Interviewer: What is the target, and where does the binder sit?

Designer: It is a universal stress protein from Pseudomonadota, possibly just one domain of it. The site is a largely nonpolar surface of helix, strand and loop, including the target's N-terminus. An 82-residue minibinder meets it with its second helix and a loop near its C-terminus. Every structure and outcome here is computed, and nothing is measured.

Interviewer: The target sequence is: MYQHIMVPIDGSETSLHAIEHAKAIGKAFGGSVLVLYVIDPYPFTGIGTDLAYGQAQYVAETSEQARDALARARQELEQAGLQVETLSLEGSIVQNTISQVVQERGIDLVVMASHGRSGLEKFLLGSTTDRVLGSVQVPVLVVRRPDDAASADKTD

The starting binder is: MSAEELMELYEEALERVEELREKDEEEGEILAMFFFLLLVHLYREAVEKGEDEESIKALYELIEKWAEIYGFYIAYVPKPRR

Co-folded model of the target and the binder:
């Protein structure tokens, strides 16, 4: 059980928080961890030379962010003695890319973090997390740090 | 395992988690997450094997209670039939 764990990240501290939990799960169950960064290469809706230039710069900067985030995650997981793979993929529909990797790599658990929220619901999921929950056929564990609302430095 | 036996194990696991959290909050959270994932695995196996519906409902209720206490959320766990 839980032998092939995936952690989707976007470089935010919130998404990287899930790495700590995946580390503990991988150690407890003897599982490997795949860290996935999905780059949306077409975030803009307009057409034009200024937009084309902005897209190229965006992709270059996002690719660098992906490389750095994946390197940090790999280092933390390997230092814990886990078998780790990191993967950066382009996909305009993030949840579809995640679902495809889940199927292709035989992932049996997806781990995601959500930042703590004050409000009516115990979990207020980010849009990416909510879309993943609707797209995959394996358990998706969403972890939330208790009592983070007052001073949490987090992004979705 | 009976629903009563599951509830006793749940209460013992909860007590152990809370004792550990008083000494080391991080280790206690890890233990809580470990028990949570074990419950989810047991539930999914029970459903797949078509085990007794009363036991399946008890496992699902324990998953919900544990998730509420420790702030976990898990998806793609089908609800038991009524």
């Amino acid at each position: 059980m839980y032998q092939h764990i995936m952690v989707p990240i976007d470089g935010s501290e919130t998404s990287l928080h899930a790495i700590e939990h995946a580390k503990a799960i991988g150690k407890a169950f003897g599982g490997s961890v795949l860290v996935l960064y999905v780059i949306d290469p077409y975030p803009f809706t307009g057409i034009g030379t200024d937009l084309a230039y902005g897209q190229a710069q965006y992709v270059a900067e996002t690719s660098e962010q992906a490389r750095d985030a994946l390197a940090r995650a790999r280092q933390e997981l390997e230092q814990a003695g886990l078998q780790v793979e990191t993967l950066s993929l382009e996909g305009s529909i993030v949840q579809n890319t995640i679902s495809q990797v889940v199927q292709e790599r035989g992932i049996d658990l997806v781990v995601m973090a959500s930042h703590g929220r004050s409000g009516l619901e115990k979990f207020l999921l980010g849009s990416t997390t909510d879309r993943v929950l609707g797209s995959v056929q394996v358990p998706v564990l969403v972890v939330r740090r208790p009592d983070d609302a007052a001073s949490a430095d987090k992004t979705d | 395992m009976s629903a009563e036996e599951l509830m006793e194990l749940y209460e013992e696991a909860l007590e152990r988690v809370e004792e550990l959290r008083e000494k080391d909050e991080e280790e206690g959270e890890i233990l809580a997450m470990f028990f949570f994932l074990l419950l989810v695995h047991l539930y999914r196996e029970a459903v797949e094997k078509g085990e007794d519906e009363e036991s399946i409902k008890a496992l699902y209720e324990l998953i919900e209670k544990w998730a509420e206490i420790y702030g976990f959320y898990i998806a793609y766990v089908p609800k038991p039939r009524r």

Each trial is compared with the baseline, the best design so far, and all changes are in the binder. What does V40S do?

Designer: It ranks worse. Valine and serine at this helix position both only graze target Tyr2, so the contacts don't explain it. Serine may suit the nonpolar surroundings less well.

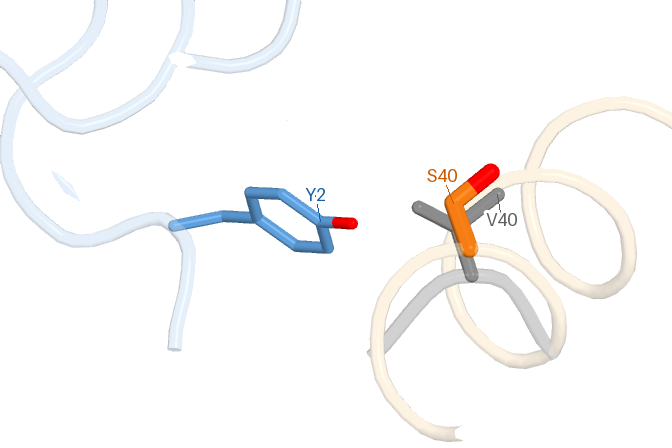
V40S beside target Tyr2, with the old side chain gray, the new one orange and target residues blue. Each close-up shows one of several predicted models, with close polar atoms joined by dashes; the text counts only contacts that most of the models share.

Interviewer: And A75R, in the loop?

Designer: The rank is about the same. Like alanine, arginine rests against target Leu133 and forms a backbone hydrogen bond with target Val140, a bond that needs no particular side chain.

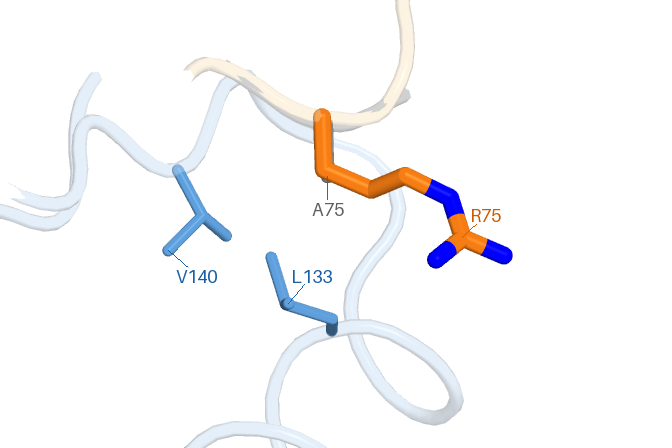
A75R with target Leu133 and Val140.

Interviewer: What about G71Y?

Designer: Predicted binding is essentially unchanged. The loop glycine skims target Phe123, Val142 and Arg144, and tyrosine finds no lasting partner for its ring.

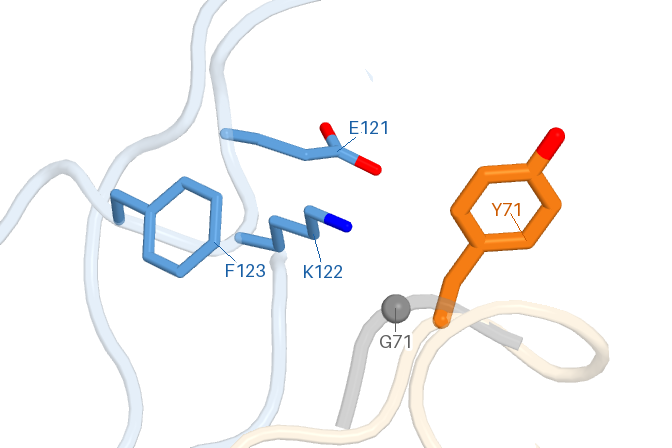
G71Y with target Glu121, Lys122 and Phe123.

Interviewer: How do M33K, F34E and A75K fare together?

Designer: They rank far worse, and the binder cannot be placed reliably. In the baseline, Met33 covers target His21, Ile25 and Leu141, Phe34 meets target Ala28 and Phe29, and Ala75 meets target Leu133. Burying charges on this mostly nonpolar surface is probably costly, though no single change can be blamed.

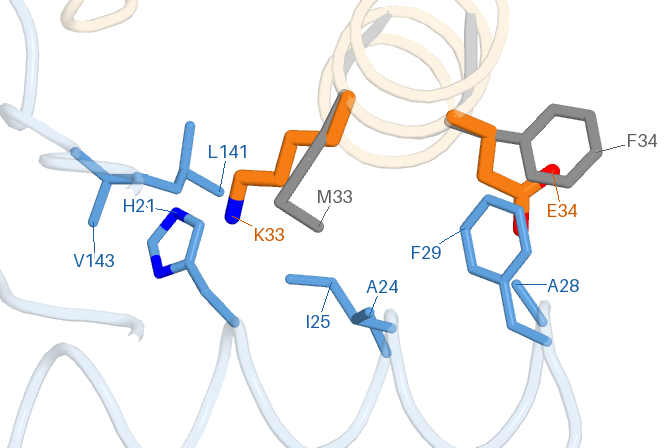
M33K and F34E overlaid on the baseline pose, with target His21, Ile25, Ala28, Phe29 and Leu141.

Interviewer: What happens with F72L?

Designer: It ranks level with the baseline. The loop phenylalanine lies against target Leu141 and Val143, while leucine only brushes target Val142 and Val143. The ring seems dispensable.

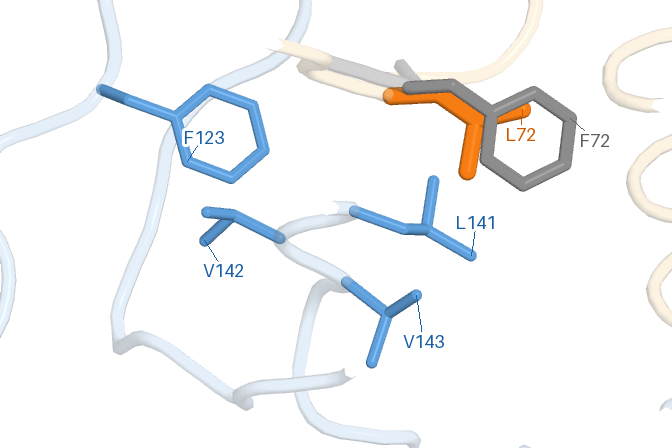
F72L with target Leu141, Val142 and Val143.

Interviewer: And R44L, on the helix?

Designer: It makes little predicted difference. Arginine leans on target Pro139 and leucine hardly reaches it, suggesting that neither this contact nor the charge contributes much here.

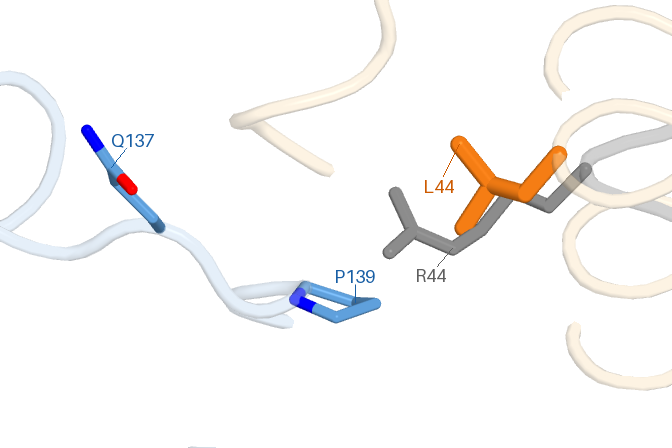
R44L with target Gln137 and Pro139.

Interviewer: What does Y73I do?

Designer: The rank holds steady. Tyrosine reaches from the loop to target Phe123, Leu125, Leu133 and Val142. Isoleucine keeps only the Val142 contact and backbone hydrogen bond, so that pairing may matter more than the ring.

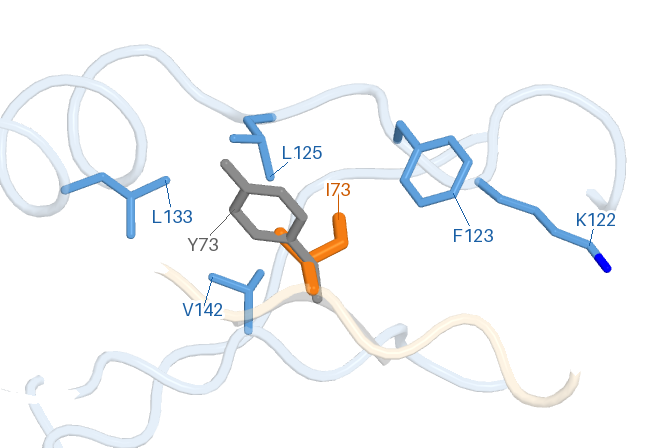
Y73I with target Phe123, Leu125, Leu133 and Val142.

Interviewer: How about F36A?

Designer: It comes out about even. This helix position loses target Leu141, the binder shifts, and its Met33 leaves target Ile25 and Leu141. New contacts may compensate: binder Val40 meets target Pro139, and binder Ile74 meets target Leu141.

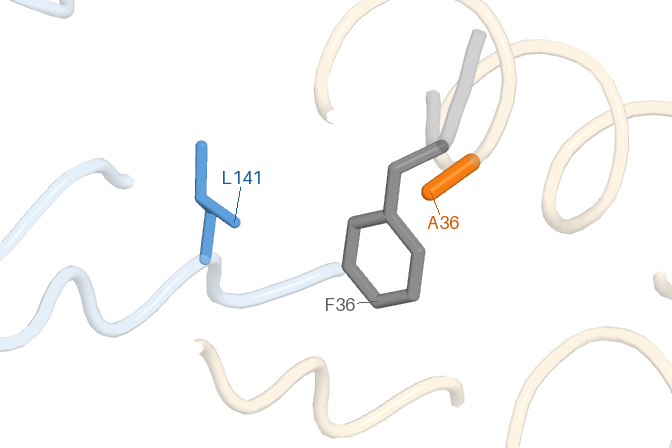
F36A with target Leu141.

Interviewer: And A75G?

Designer: This is predicted to stabilize the complex, and it becomes the baseline. Glycine gives up target Leu133 but keeps the backbone bond to target Val140. Binder Ile74 gains target Val140 and Leu141, while binder Leu38 loses target Phe29. Glycine's flexibility may let the loop settle against the strand better than alanine or arginine allows.

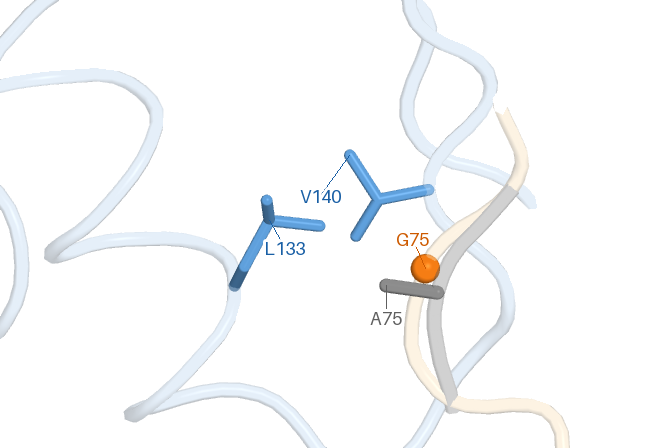
A75G with target Leu133 and Val140.

Interviewer: What comes of F36Y, L38F and R44S?

Designer: Together these helix changes are predicted to impair binding. Positions 36 and 38 keep target Leu141 and Met1, respectively, but Ser44 loses target Pro139, and binder Ile74 loses target Leu141. The thinner packing may be responsible, but the trial doesn't separate the changes.

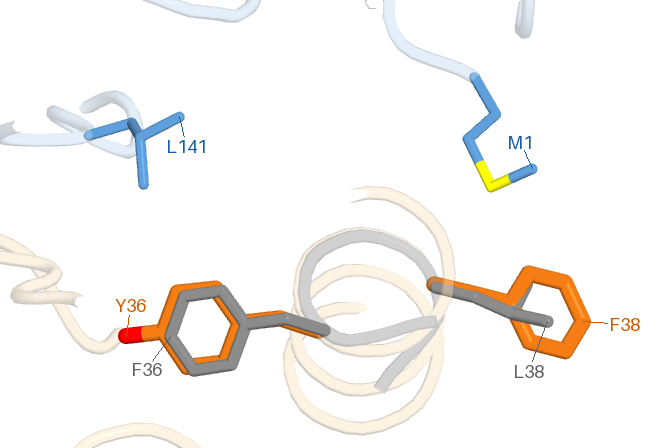
L38F and F36Y with target Met1 and Leu141.

Interviewer: And S2T, Y73E and I74V?

Designer: That combination ranks far worse. Binder position 2 has no lasting target contact either way. Glu73 keeps its backbone bond but trades tyrosine's nonpolar contacts for a salt bridge to target Arg144. Val74 only skims target Pro139, Val140 and Leu141, where isoleucine sits snugly. The binder shifts, and its Met33 loses target Leu141. These losses may together outweigh the salt bridge.

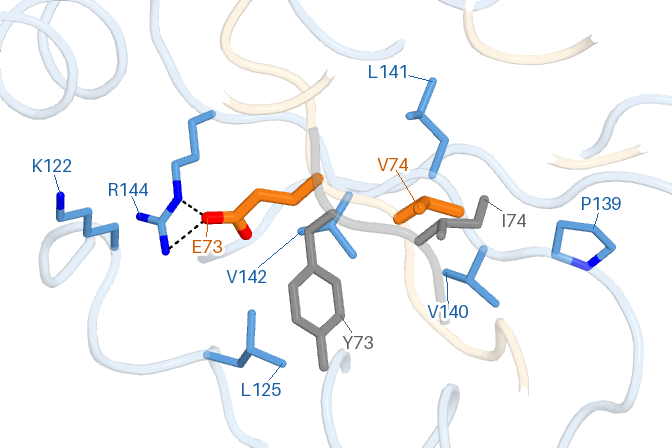
Y73E and I74V with target Pro139, Val140, Leu141, Val142 and Arg144.

Interviewer: What about L38Y, R44Q and Y76W?

Designer: Predicted binding stays about the same. Positions 38 and 44 keep target Met1 and Pro139. In the loop, Trp76 retains target Gln137 and Val138 and adds target Val136, with a hydrogen bond to its backbone. Binder Phe34 exchanges target Phe29 for Ala24 and Ile25. Extra contacts need not bring a better rank.

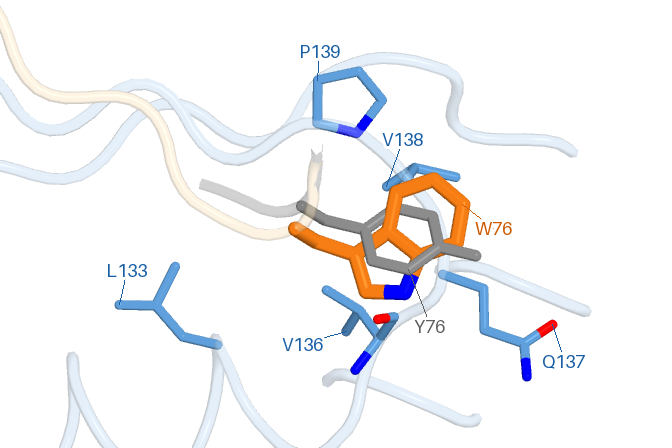
Y76W with target Val136, Gln137 and Val138.

Interviewer: What does I74V do alone?

Designer: It leaves the rank much as it is. Valine, a carbon shorter, keeps target Pro139 while losing Val140 and Leu141. This change by itself therefore doesn't account for the drop seen alongside S2T and Y73E.

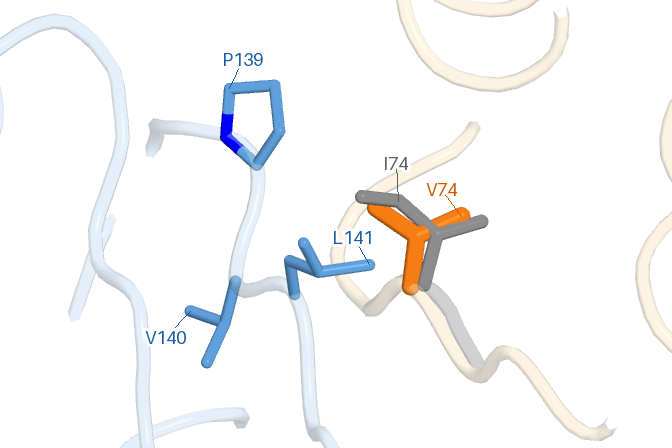
I74V with target Pro139, Val140 and Leu141.

Interviewer: And L37V?

Designer: It is predicted to destabilize the complex greatly. Leucine reaches from the helix in among target Tyr2, Ile25, Phe29, Leu109 and Leu141. Valine keeps the hydrogen bond from its backbone to Tyr2 but loses Ile25 and Leu109. It probably leaves the pocket underfilled, and its branching close to the backbone suits a helix less well.

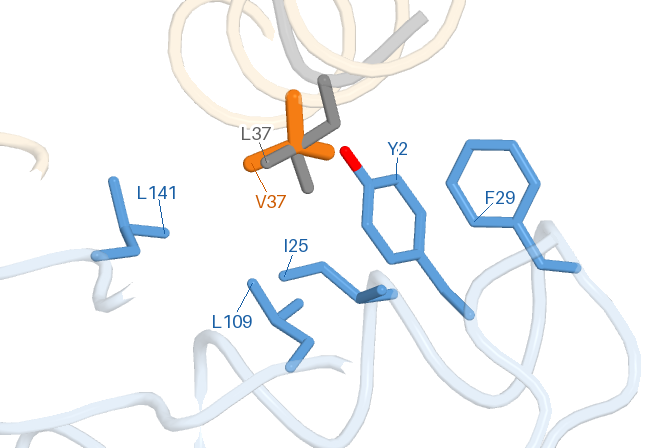
L37V with target Tyr2, Ile25, Phe29, Leu109 and Leu141.

Interviewer: How does F34L fare?

Designer: It ranks better and joins A75G in the baseline. Phenylalanine contacts target Ala28 and Phe29, whereas leucine contacts target Ile25 and Ala28. A smaller side chain that is still nonpolar may fit this target helix more comfortably.

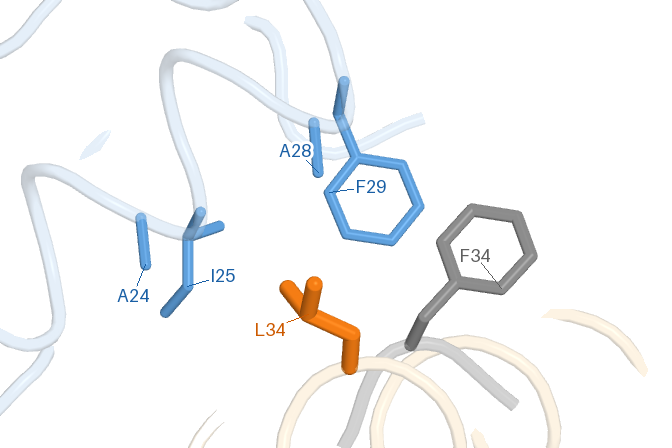
F34L with target Ile25, Ala28 and Phe29.

Interviewer: What about Y76T?

Designer: There is no clear change in rank. Tyrosine's packing against target Gln137 and Val138 gives way to a hydrogen bond with the Val138 backbone, apparently an even exchange.

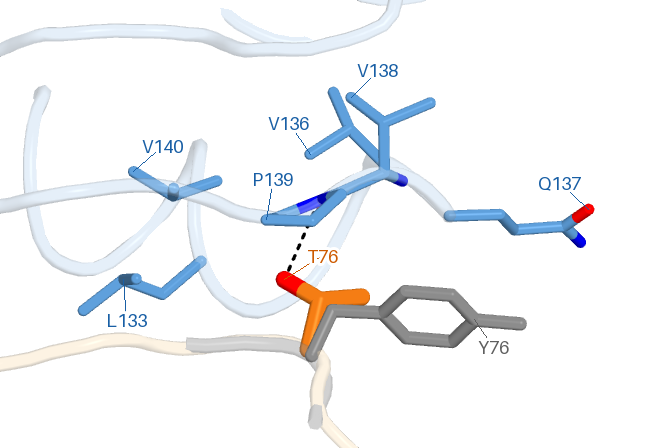
Y76T with target Gln137 and Val138.

Interviewer: And L37K?

Designer: It is predicted to impair binding severely, and no dependable arrangement of the complex emerges. Lysine has the length that valine lacks, but it would bring a charge into leucine's pocket among target Ile25, Leu109 and Leu141. The position seems to need both reach and nonpolar character.

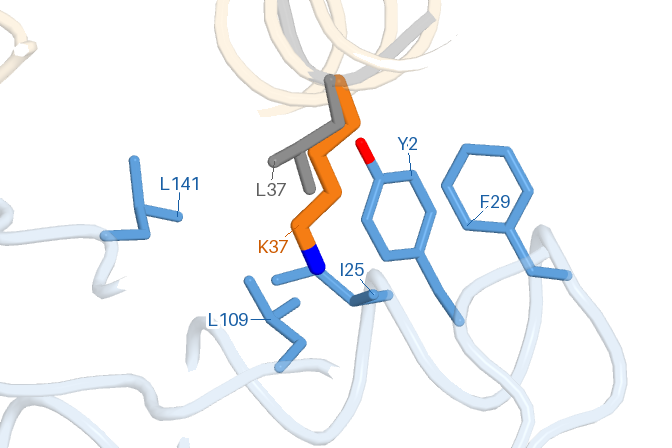
L37K overlaid on the baseline pose, with target Tyr2, Ile25, Phe29, Leu109 and Leu141.

Interviewer: What do L38F, Y73E and Y76G do together?

Designer: They are predicted to improve binding, and all enter the baseline. Phe38 keeps target Met1. Glu73 loses target Leu133, keeps its packing and backbone bond with target Val142, and forms a salt bridge to target Arg144. Gly76 gives up tyrosine's packing and just grazes target Val138 and Pro139, while binder Arg44 gains a hydrogen bond to the backbone of target Gln137. No change can take sole credit. L38F and Y73E each also appear in a combination that ranks worse, so context probably matters.

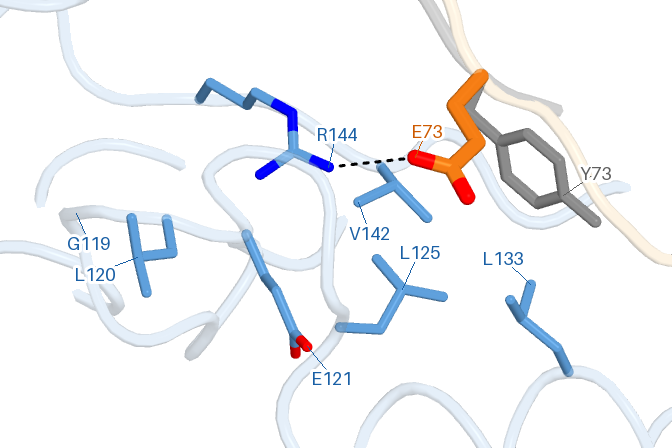
Y73E with target Leu133, Val142 and Arg144.

Interviewer: And G76L?

Designer: It ranks worse, so glycine stays. Leucine loses even the faint contact with target Val138 and Pro139. Since tyrosine and threonine rank alike here in an earlier baseline, size alone is an unlikely explanation. This version of the loop may benefit from glycine's backbone freedom.

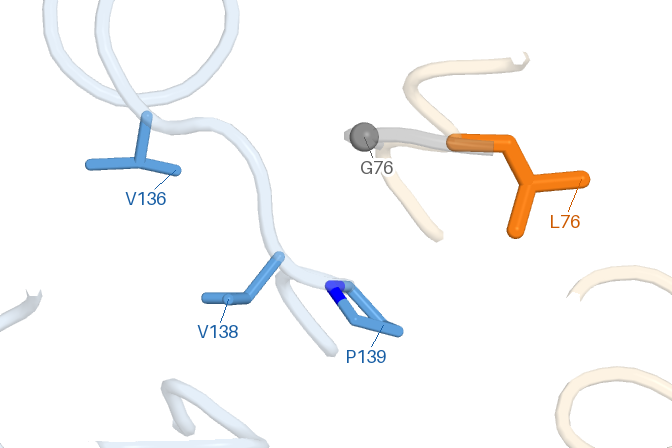
G76L with target Val136, Val138 and Pro139.

Interviewer: Which design is best overall?

Designer: The one carrying F34L, L38F, Y73E, A75G and Y76G. It ranks far better than the start, and its interface is predicted with confidence.

Its sequence is: MSAEELMELYEEALERVEELREKDEEEGEILAMLFFLFLVHLYREAVEKGEDEESIKALYELIEKWAEIYGFEIGGVPKPRR

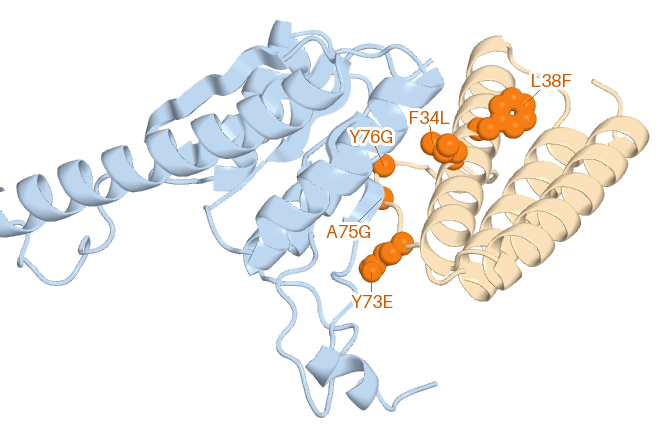
The final complex, with the target pale blue, the binder pale orange and side chains that differ from the start as orange spheres.

Interviewer: What does this target want from a binder?

Designer: The predictions favor a nonpolar helix face centered on Leu37, which reaches target Ile25, Leu109 and Leu141. Beside it on the binder, Met33 covers part of the same patch, leucine is preferred to phenylalanine at 34, and valine to serine at 40. Binder Phe38 and His41 cover the target's N-terminus.

In the loop, they favor backbone hydrogen bonds from binder positions 73 and 75 to target Val142 and Val140, with a nonpolar residue at 74 against target Pro139. Glycine suits 75 and, in the final setting, 76, where Glu73 also pairs with target Arg144. The binder's rings at 36, 72 and 73 appear individually dispensable. The predictions argue against shortening Leu37, putting charge on the buried helix face, or giving up several packing contacts at once.